The target is CutA, a divalent-cation tolerance protein from Archaea, and the sequence shown may be one domain of it. The binder is a nanobody whose site on CutA spans loops, strands and parts of helices.

Target sequence: MVGGIWIVQTTLPGDWLEPYVGEWSSSLVQAGLAACVQRNRVTSVFLWDGAMESSEEWRVQIKTSGTKKDELVEAILNEHPYETPQIASWEAETTTDYAGWVEG

Starting nanobody: EVQLVESGGGVVQPGGSLRLSCAASGFPVRKADLYWYRQAAGIERELIASISVTGGIEYVDSVKGRFTISRDNSENTMYLQMNSLRAEDTGLYYCAAERYLIHGATILYWGQGTLVTVSS

Predicted complex (target, then binder):
């Protein structure tokens, strides 16, 4: 593995229907901010207002380049339904061909 | 500070029309699930129309075809167009907004209500 990409992860409300999550995700690809967006169901456990909470969410994982990462994060913040969305990112090693495709 | 302020209520004859407005501040309406409720005297508050963050719209059967919910994101306002009004539509009309905060936890905000009276 000789290339690098960025992974950006967020979550969306679990009560959204999957086609709507798909439309949300597609907008990032159409804006040129993401090469690929993947989603799956997760259950989140956290403290909220003094109580243990459990909620269903859609985890959204986004593959992008280092040059687009900051603009991608800003777009997620602008279009996110949560007041305080989870956004986490990290750099990942990958193959040269895949990195080239993500950079596009 | 979050606020919802209803307006547009009044007295109207049966068969008439009114347009209610719900002006929001402190959050963008495009990021909330939005609702109209009504409450007649002595009766529980009833959900009558909703529009979700994803654009889905639902109505209770008693208003379907007569009422239209909409939102204007540029004015940060939700509307309820009420046509073919009947005496049984008389009541206090509330807007409400449900917003996601963190990891899907929600909070529900209420307006103060606007009175609609349908009388001959």
């Amino acid at each position: 593995m000789v290339g690098g990409i960025w992974i950006v992860q967020t979550t969306l409300p679990g009560d959204w229907l999957e086609p709507y999550v798909g439309e949300w995700s597609s907008s990032l690809v159409q804006a040129g901010l993401a090469a690929c967006v993947q989603r799956n169901r997760v259950t989140s456990v956290f403290l909220w207002d003094g109580a243990m909470e459990s909620s269903e969410e859609w985890r959204v994982q986004i593959k992008t380049s280092g040059t687009k990462k900051d603009e991608l994060v800003e777009a997620i913040l602008n279009e996110h339904p949560y007041e305080t969305p989870q956004i986490a990112s990290w750099e990942a090693e990958t193959t040269t061909d895949y990195a080239g495709w993500v950079e596009g | 500070e979050v606020q919802l302020v209803e307006s547009g209520g009044g007295v109207v004859q049966p068969g008439g029309s009114l347009r209610l407005s719900c002006a929001a501040s402190g959050f963008p309406v495009r990021k909330a699930d939005l609702y109209w409720y009504r409450q007649a005297a002595g009766i529980e508050r009833e959900l009558i129309a909703s529009i979700s963050v994803t654009g889905g719209i639902e109505y209770v059967d008693s208003v379907k075809g007569r009422f239209t919910i909409s939102r204007d994101n540029s004015e940060n306002t939700m509307y309820l167009q009420m046509n073919s009004l009947r005496a049984e539509d008389t009541g206090l009309y509330y807007c409400a907004a449900e917003r996601y905060l963190i990891h899907g936890a929600t909070i529900l905000y209420w307006g103060q209500g606007t009175l609609v009276t349908v009388s001959s």

None of these binders has been made or assayed; structures and outcomes alike are predictions. Numbering is sequential along each chain and follows no antibody scheme.

At the start, binder CDR3 residues 99 to 105 lie along the target loop around Y82 and E83 and reach target strand residues F46 and W48. Binder R30 and K31, in CDR1, meet a helix end at target L77 to H80, while binder V53 and T54, in CDR2, cover target W16 and Y20. Each step changes the incumbent, the best binder so far.

Step 1. What does G104Y in CDR3 do?

Result: It is predicted to bind worse than the start. The glycine backbone hydrogen-bonds to target Y82, whereas the tyrosine variant cannot be placed reliably. The position may need glycine's small size or backbone freedom.

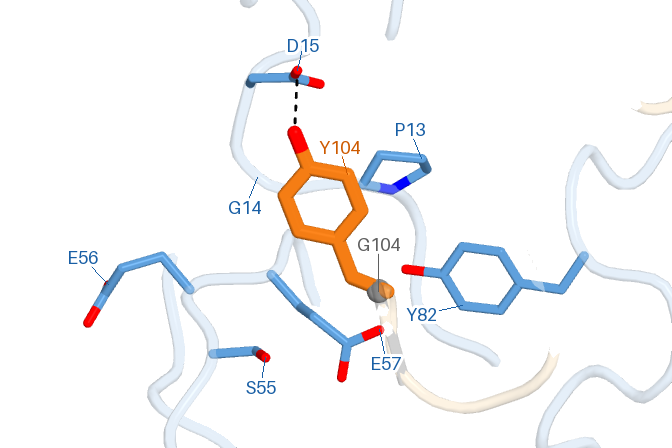
G104Y near target D15, E57 and Y82, with the old side chain gray, the new one orange and target residues blue. Throughout, dashed lines are the polar contacts of just the one model drawn; the description keeps to bonds found in a majority of the models.

Step 2. How does H103F in CDR3 fare?

Result: The change is predicted to be neutral, so the start stays. Phenylalanine keeps the packing on target F46 and Q86 and the backbone hydrogen bond to S55, but loses histidine's contact with target S44 and hydrogen bond to E57. Those interactions appear dispensable.

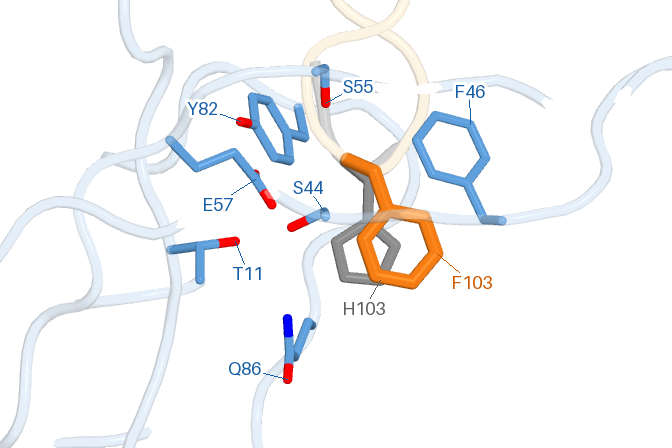
H103F among target F46, S55, E57 and Q86.

Step 3. What follows from Y100W in CDR3?

Result: It draws level in the prediction and is not kept. Tryptophan still rests on target P13, P81 and Y82 and pairs with the E83 backbone. Tyrosine's hydrogen bond to target D15 goes, as does some packing by binder K31 and V53, but the larger ring may compensate.

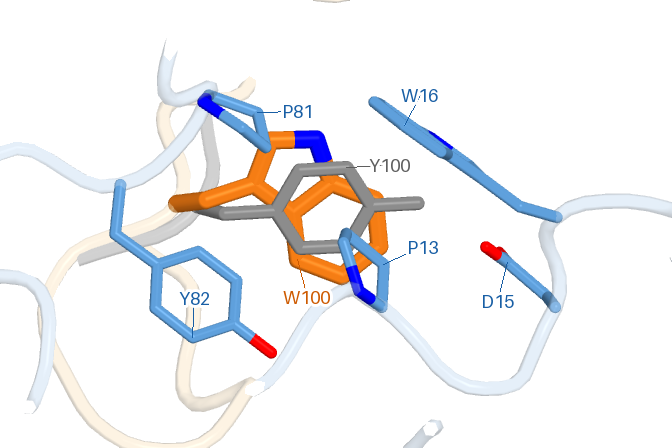
Y100W beside target P13, D15, P81 and Y82.

Step 4. How does K31L in CDR1 compare?

Result: Predicted binding is about the same, and lysine stays. Lysine hydrogen-bonds to the backbone of target L77, N78 and H80, while leucine leans on target E79. Contacts shift elsewhere too, and new hydrogen bonds from binder R99 and Y109 to target P81 and E83, respectively, may offset the loss.

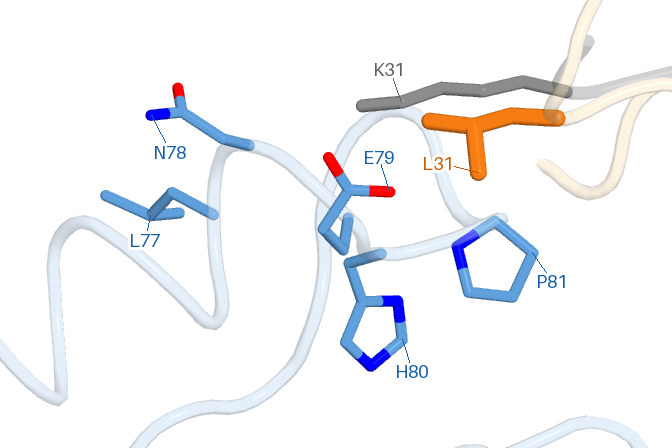
K31L with target residues L77 to P81.

Step 5. What is the effect of H103L?

Result: It ties with the incumbent in silico and is set aside. Like phenylalanine, leucine retains target F46 and Q86 and the backbone bond to S55, suggesting that this position needs no aromatic ring.

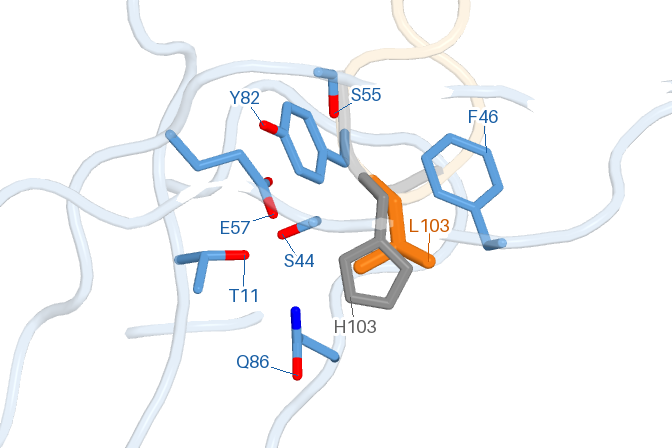
H103L among target F46, S55, E57 and Q86.

Step 6. What happens when R30F, K31I and Y100H come together?

Result: The variant comes out far behind in the prediction. It has no dependable modelled pose. The changes remove arginine's salt bridge to target E79, lysine's hydrogen-bonding amine and tyrosine's hydroxyl, but none can be blamed individually.

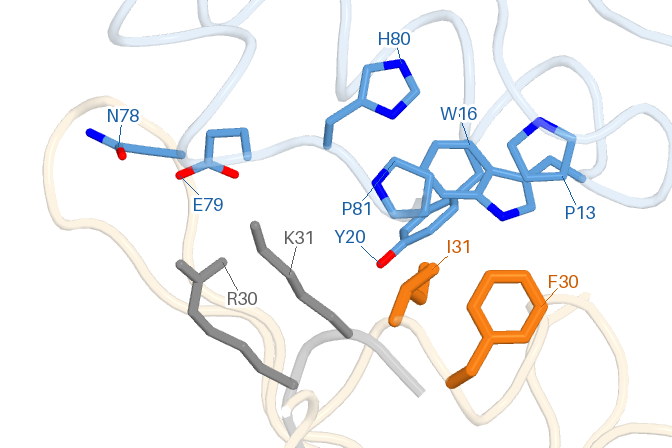
K31I and R30F near target N78, E79 and H80.

Step 7. What does T54P in CDR2 do?

Result: It outperforms the start in silico and becomes the incumbent. Proline touches the same target residues as threonine, W16 and Y20, so the contacts alone do not explain the gain. Its ring may sit well against aromatic faces while stiffening the binder loop.

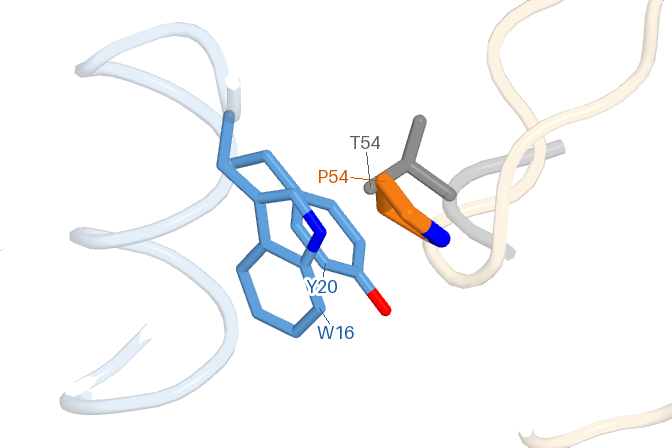
T54P against target W16 and Y20.

Step 8. How does R30T in CDR1 fare?

Result: The change is predicted to be neutral and is not carried forward. Threonine makes no lasting contact, giving up the salt bridge to target E79 and the hydrogen bond to the N78 backbone. Competition from water may make these polar links worth little.

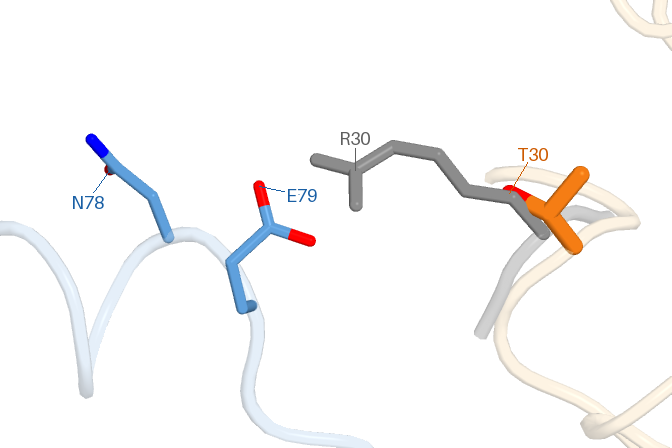
R30T beside target N78 and E79.

Step 9. What comes of L101I in CDR3?

Result: It is predicted to bind better and joins P54 in the incumbent. Isoleucine keeps the contact with target W48 and the backbone pairing with E83 and T84, though it no longer packs against E83. Binder I107 now reaches target W48 too. A beta-branched side chain may favor the extended backbone that this pairing requires.

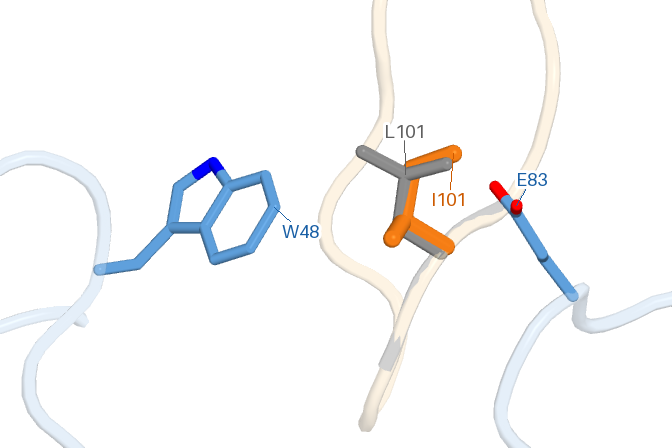
L101I with target W48 and E83.

Step 10. How does P54L compare?

Result: It underperforms in silico, so proline stays. Leucine still meets target W16 and Y20, and binder D33 no longer sits near the like-charged target D15. Neither observation explains the decline, which may reflect lost loop rigidity.

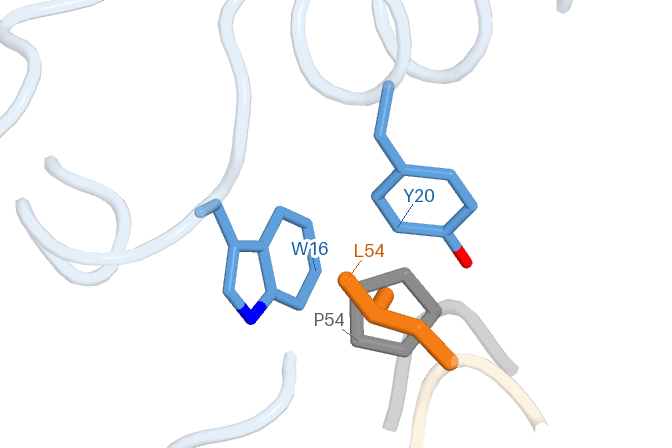
P54L against target W16 and Y20.

Step 11. What does P54T do with I101 in place?

Result: Restoring threonine is predicted to be deleterious and is not kept. Target W16 and Y20 remain its partners, so the preference for proline again seems to concern shape or backbone restraint.

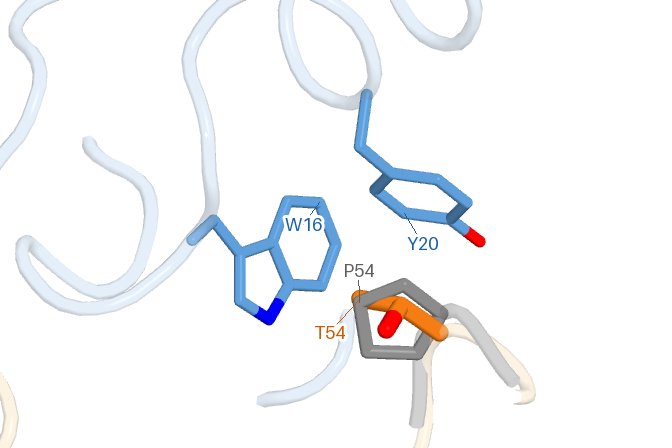
P54T beside target W16 and Y20.

Step 12. What is the effect of V53A in CDR2?

Result: The prediction is essentially unchanged, and valine stays. Alanine only grazes target W16, against which valine packs, suggesting that this contact contributes little.

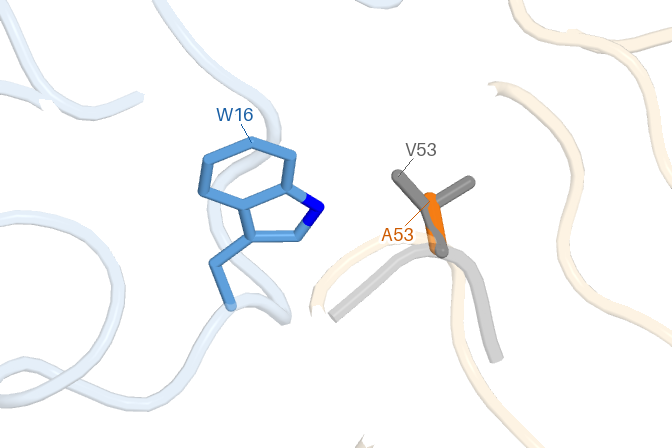
V53A next to target W16.

Step 13. How do P54K, Y100F and G104R fare together?

Result: The variant is predicted to bind far worse. No trustworthy pose emerges. It gives up proline, removes the hydroxyl that bonds to target D15 and replaces glycine with a long, charged side chain. Earlier steps cast suspicion on binder positions 54 and 104, but the effects cannot be separated here.

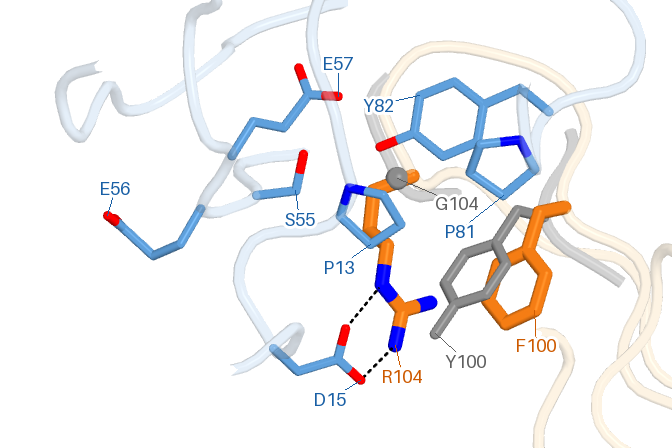
Y100F and G104R near target D15, E57 and Y82.

Step 14. What happens with G56E in CDR2 plus R99K and A105I in CDR3?

Result: The combination comes out ahead in the prediction, and all three changes enter the incumbent. Binder E56 only brushes target L17, and K99 preserves arginine's salt bridge to target E83. Binder I105 keeps alanine's contacts with target F46 and W48 and adds target E53, while binder I107 leaves W48. Fuller coverage of the aromatic patch is a plausible cause, though no change is isolated.

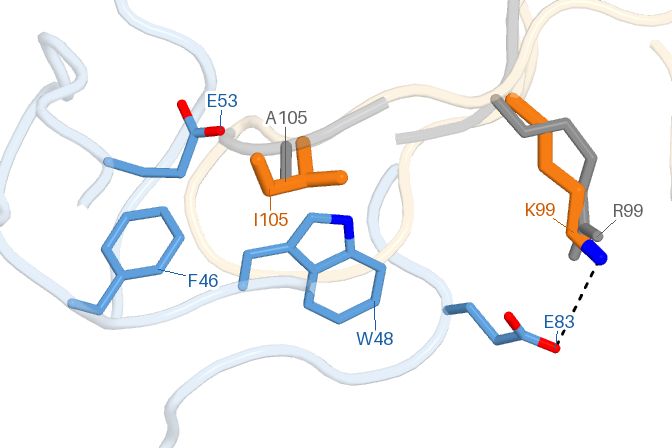
A105I and R99K with target F46, W48, E53 and E83.

Step 15. What does P54F do?

Result: It comes out behind the incumbent in the prediction. Phenylalanine contacts target W16 and Y20, and binder D33 is again relieved of its closeness to target D15. Even so, an aromatic ring apparently cannot replace proline's compact, constrained shape.

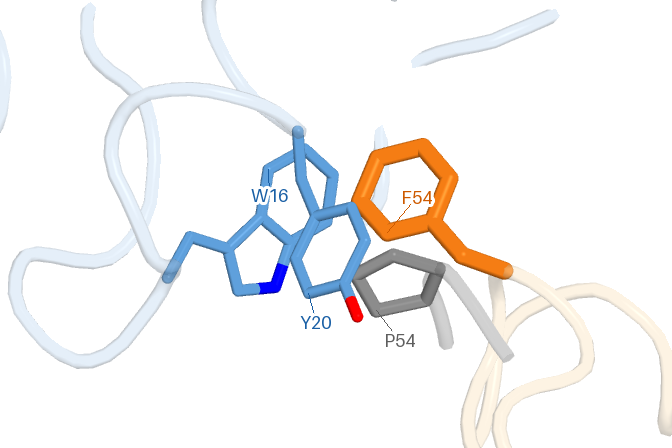
P54F against target W16 and Y20.

Step 16. How does P54T fare alongside binder E56, K99 and I105?

Result: It is predicted to bind worse, and proline remains. Packing on target W16 and Y20 persists as before, so the preference holds in this background too, still without a change of partners to explain it.

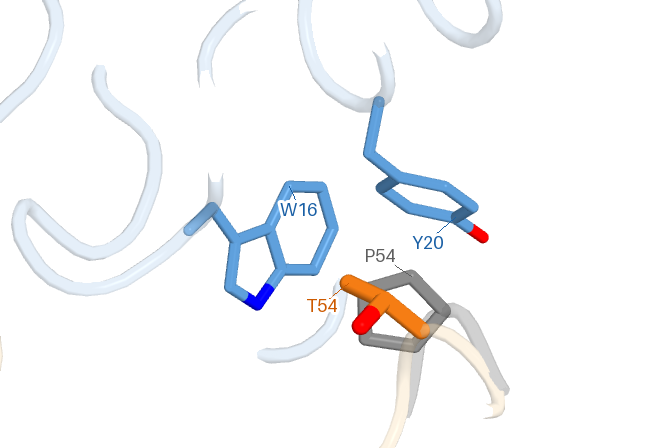
P54T with target W16 and Y20.

Step 17. What follows from Y100V?

Result: The change is predicted to be strongly deleterious and is dropped. Valine keeps the contact with target Y82 and the backbone pairing with E83, but loses target P13, P81 and D15. Binder G104 also loses its hydrogen bond to target Y82. Since tryptophan is tolerated without the D15 bond, the missing broad ring is the likelier cause.

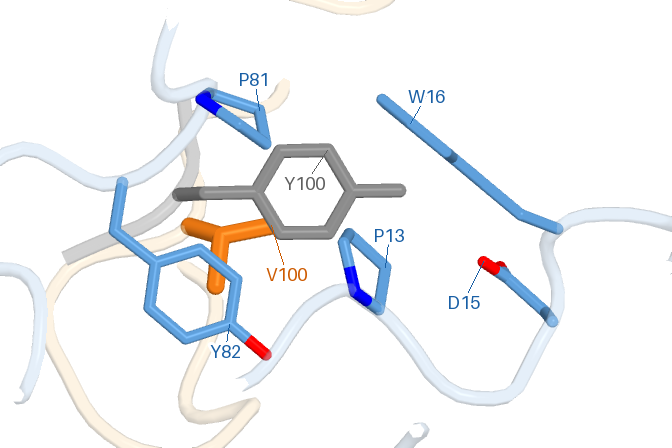
Y100V beside target P13, D15, P81 and Y82.

Step 18. How does K31G compare?

Result: It underperforms the incumbent by a wide margin in silico. Glycine loses lysine's hydrogen bonds to the target backbone at L77, N78 and H80, and scarcely reaches target P81. Leucine's tolerance in an earlier background suggests that other contacts can substitute, whereas glycine offers no side chain and may loosen CDR1.

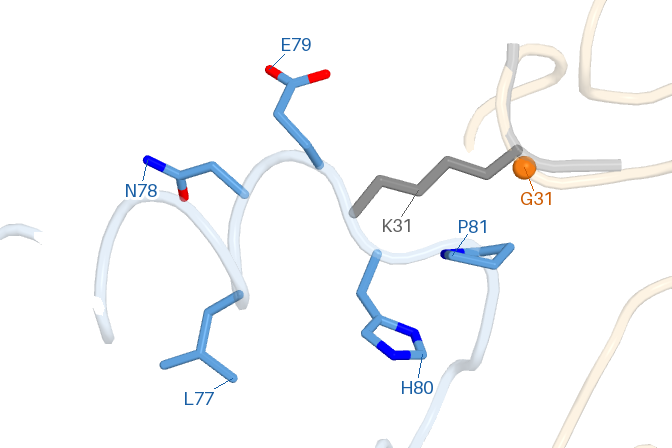
K31G with target residues L77 to P81.

Step 19. What do R30S, H103L and I105S do together?

Result: The variant is predicted to bind far worse, and the incumbent stands. Binder S30 loses target N78 and E79, L103 loses the hydrogen bond to target E57, and S105 retains target W48 but not F46 or E53. Because R30T and H103L are each neutral earlier, polar serine on the aromatic patch is a reasonable suspect, although the losses may act jointly.

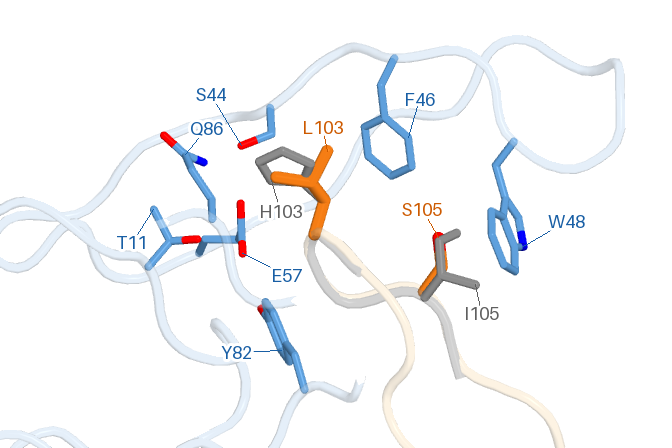
H103L and I105S among target F46, W48, E57 and Q86.

The best design overall comes from step 14. It carries T54P, G56E, R99K, L101I and A105I and is predicted to bind far better than the start, with moderate confidence in its modelled interface.

Final nanobody: EVQLVESGGGVVQPGGSLRLSCAASGFPVRKADLYWYRQAAGIERELIASISVPGEIEYVDSVKGRFTISRDNSENTMYLQMNSLRAEDTGLYYCAAEKYIIHGITILYWGQGTLVTVSS

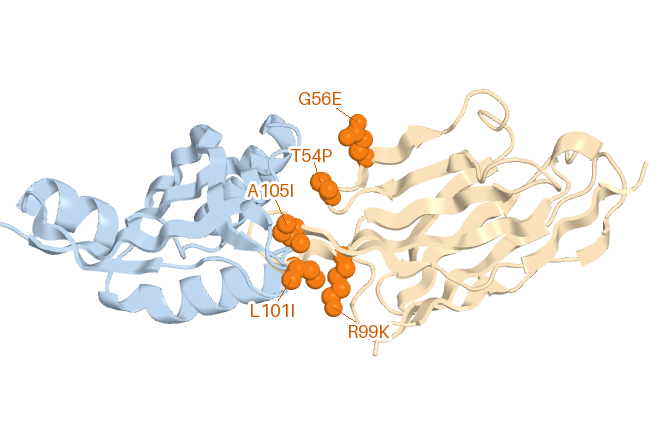
The whole final complex, with the target pale blue, the binder pale orange and side chains that differ from the start as orange spheres.

Against this target, the predictions favor a CDR3 that pairs its backbone with target E83 and T84. They prefer a large aromatic residue at binder position 100, isoleucine at 101 and glycine at 104, with nonpolar side chains at 102 and 105 covering the patch formed by target F46 and W48. In CDR2 they favor proline at 54 against target W16 and Y20. In CDR1, position 31 appears to need a side chain that reaches the target helix end, as lysine does.

A positive residue at binder position 99 complements target E83, while binder positions 30, 53 and 103 tolerate the single changes tried. The predictions argue against shrinking binder position 100 to valine, stripping 31 to glycine, adding bulk at 104 or replacing proline at 54, and, less certainly, against a small polar residue at 105.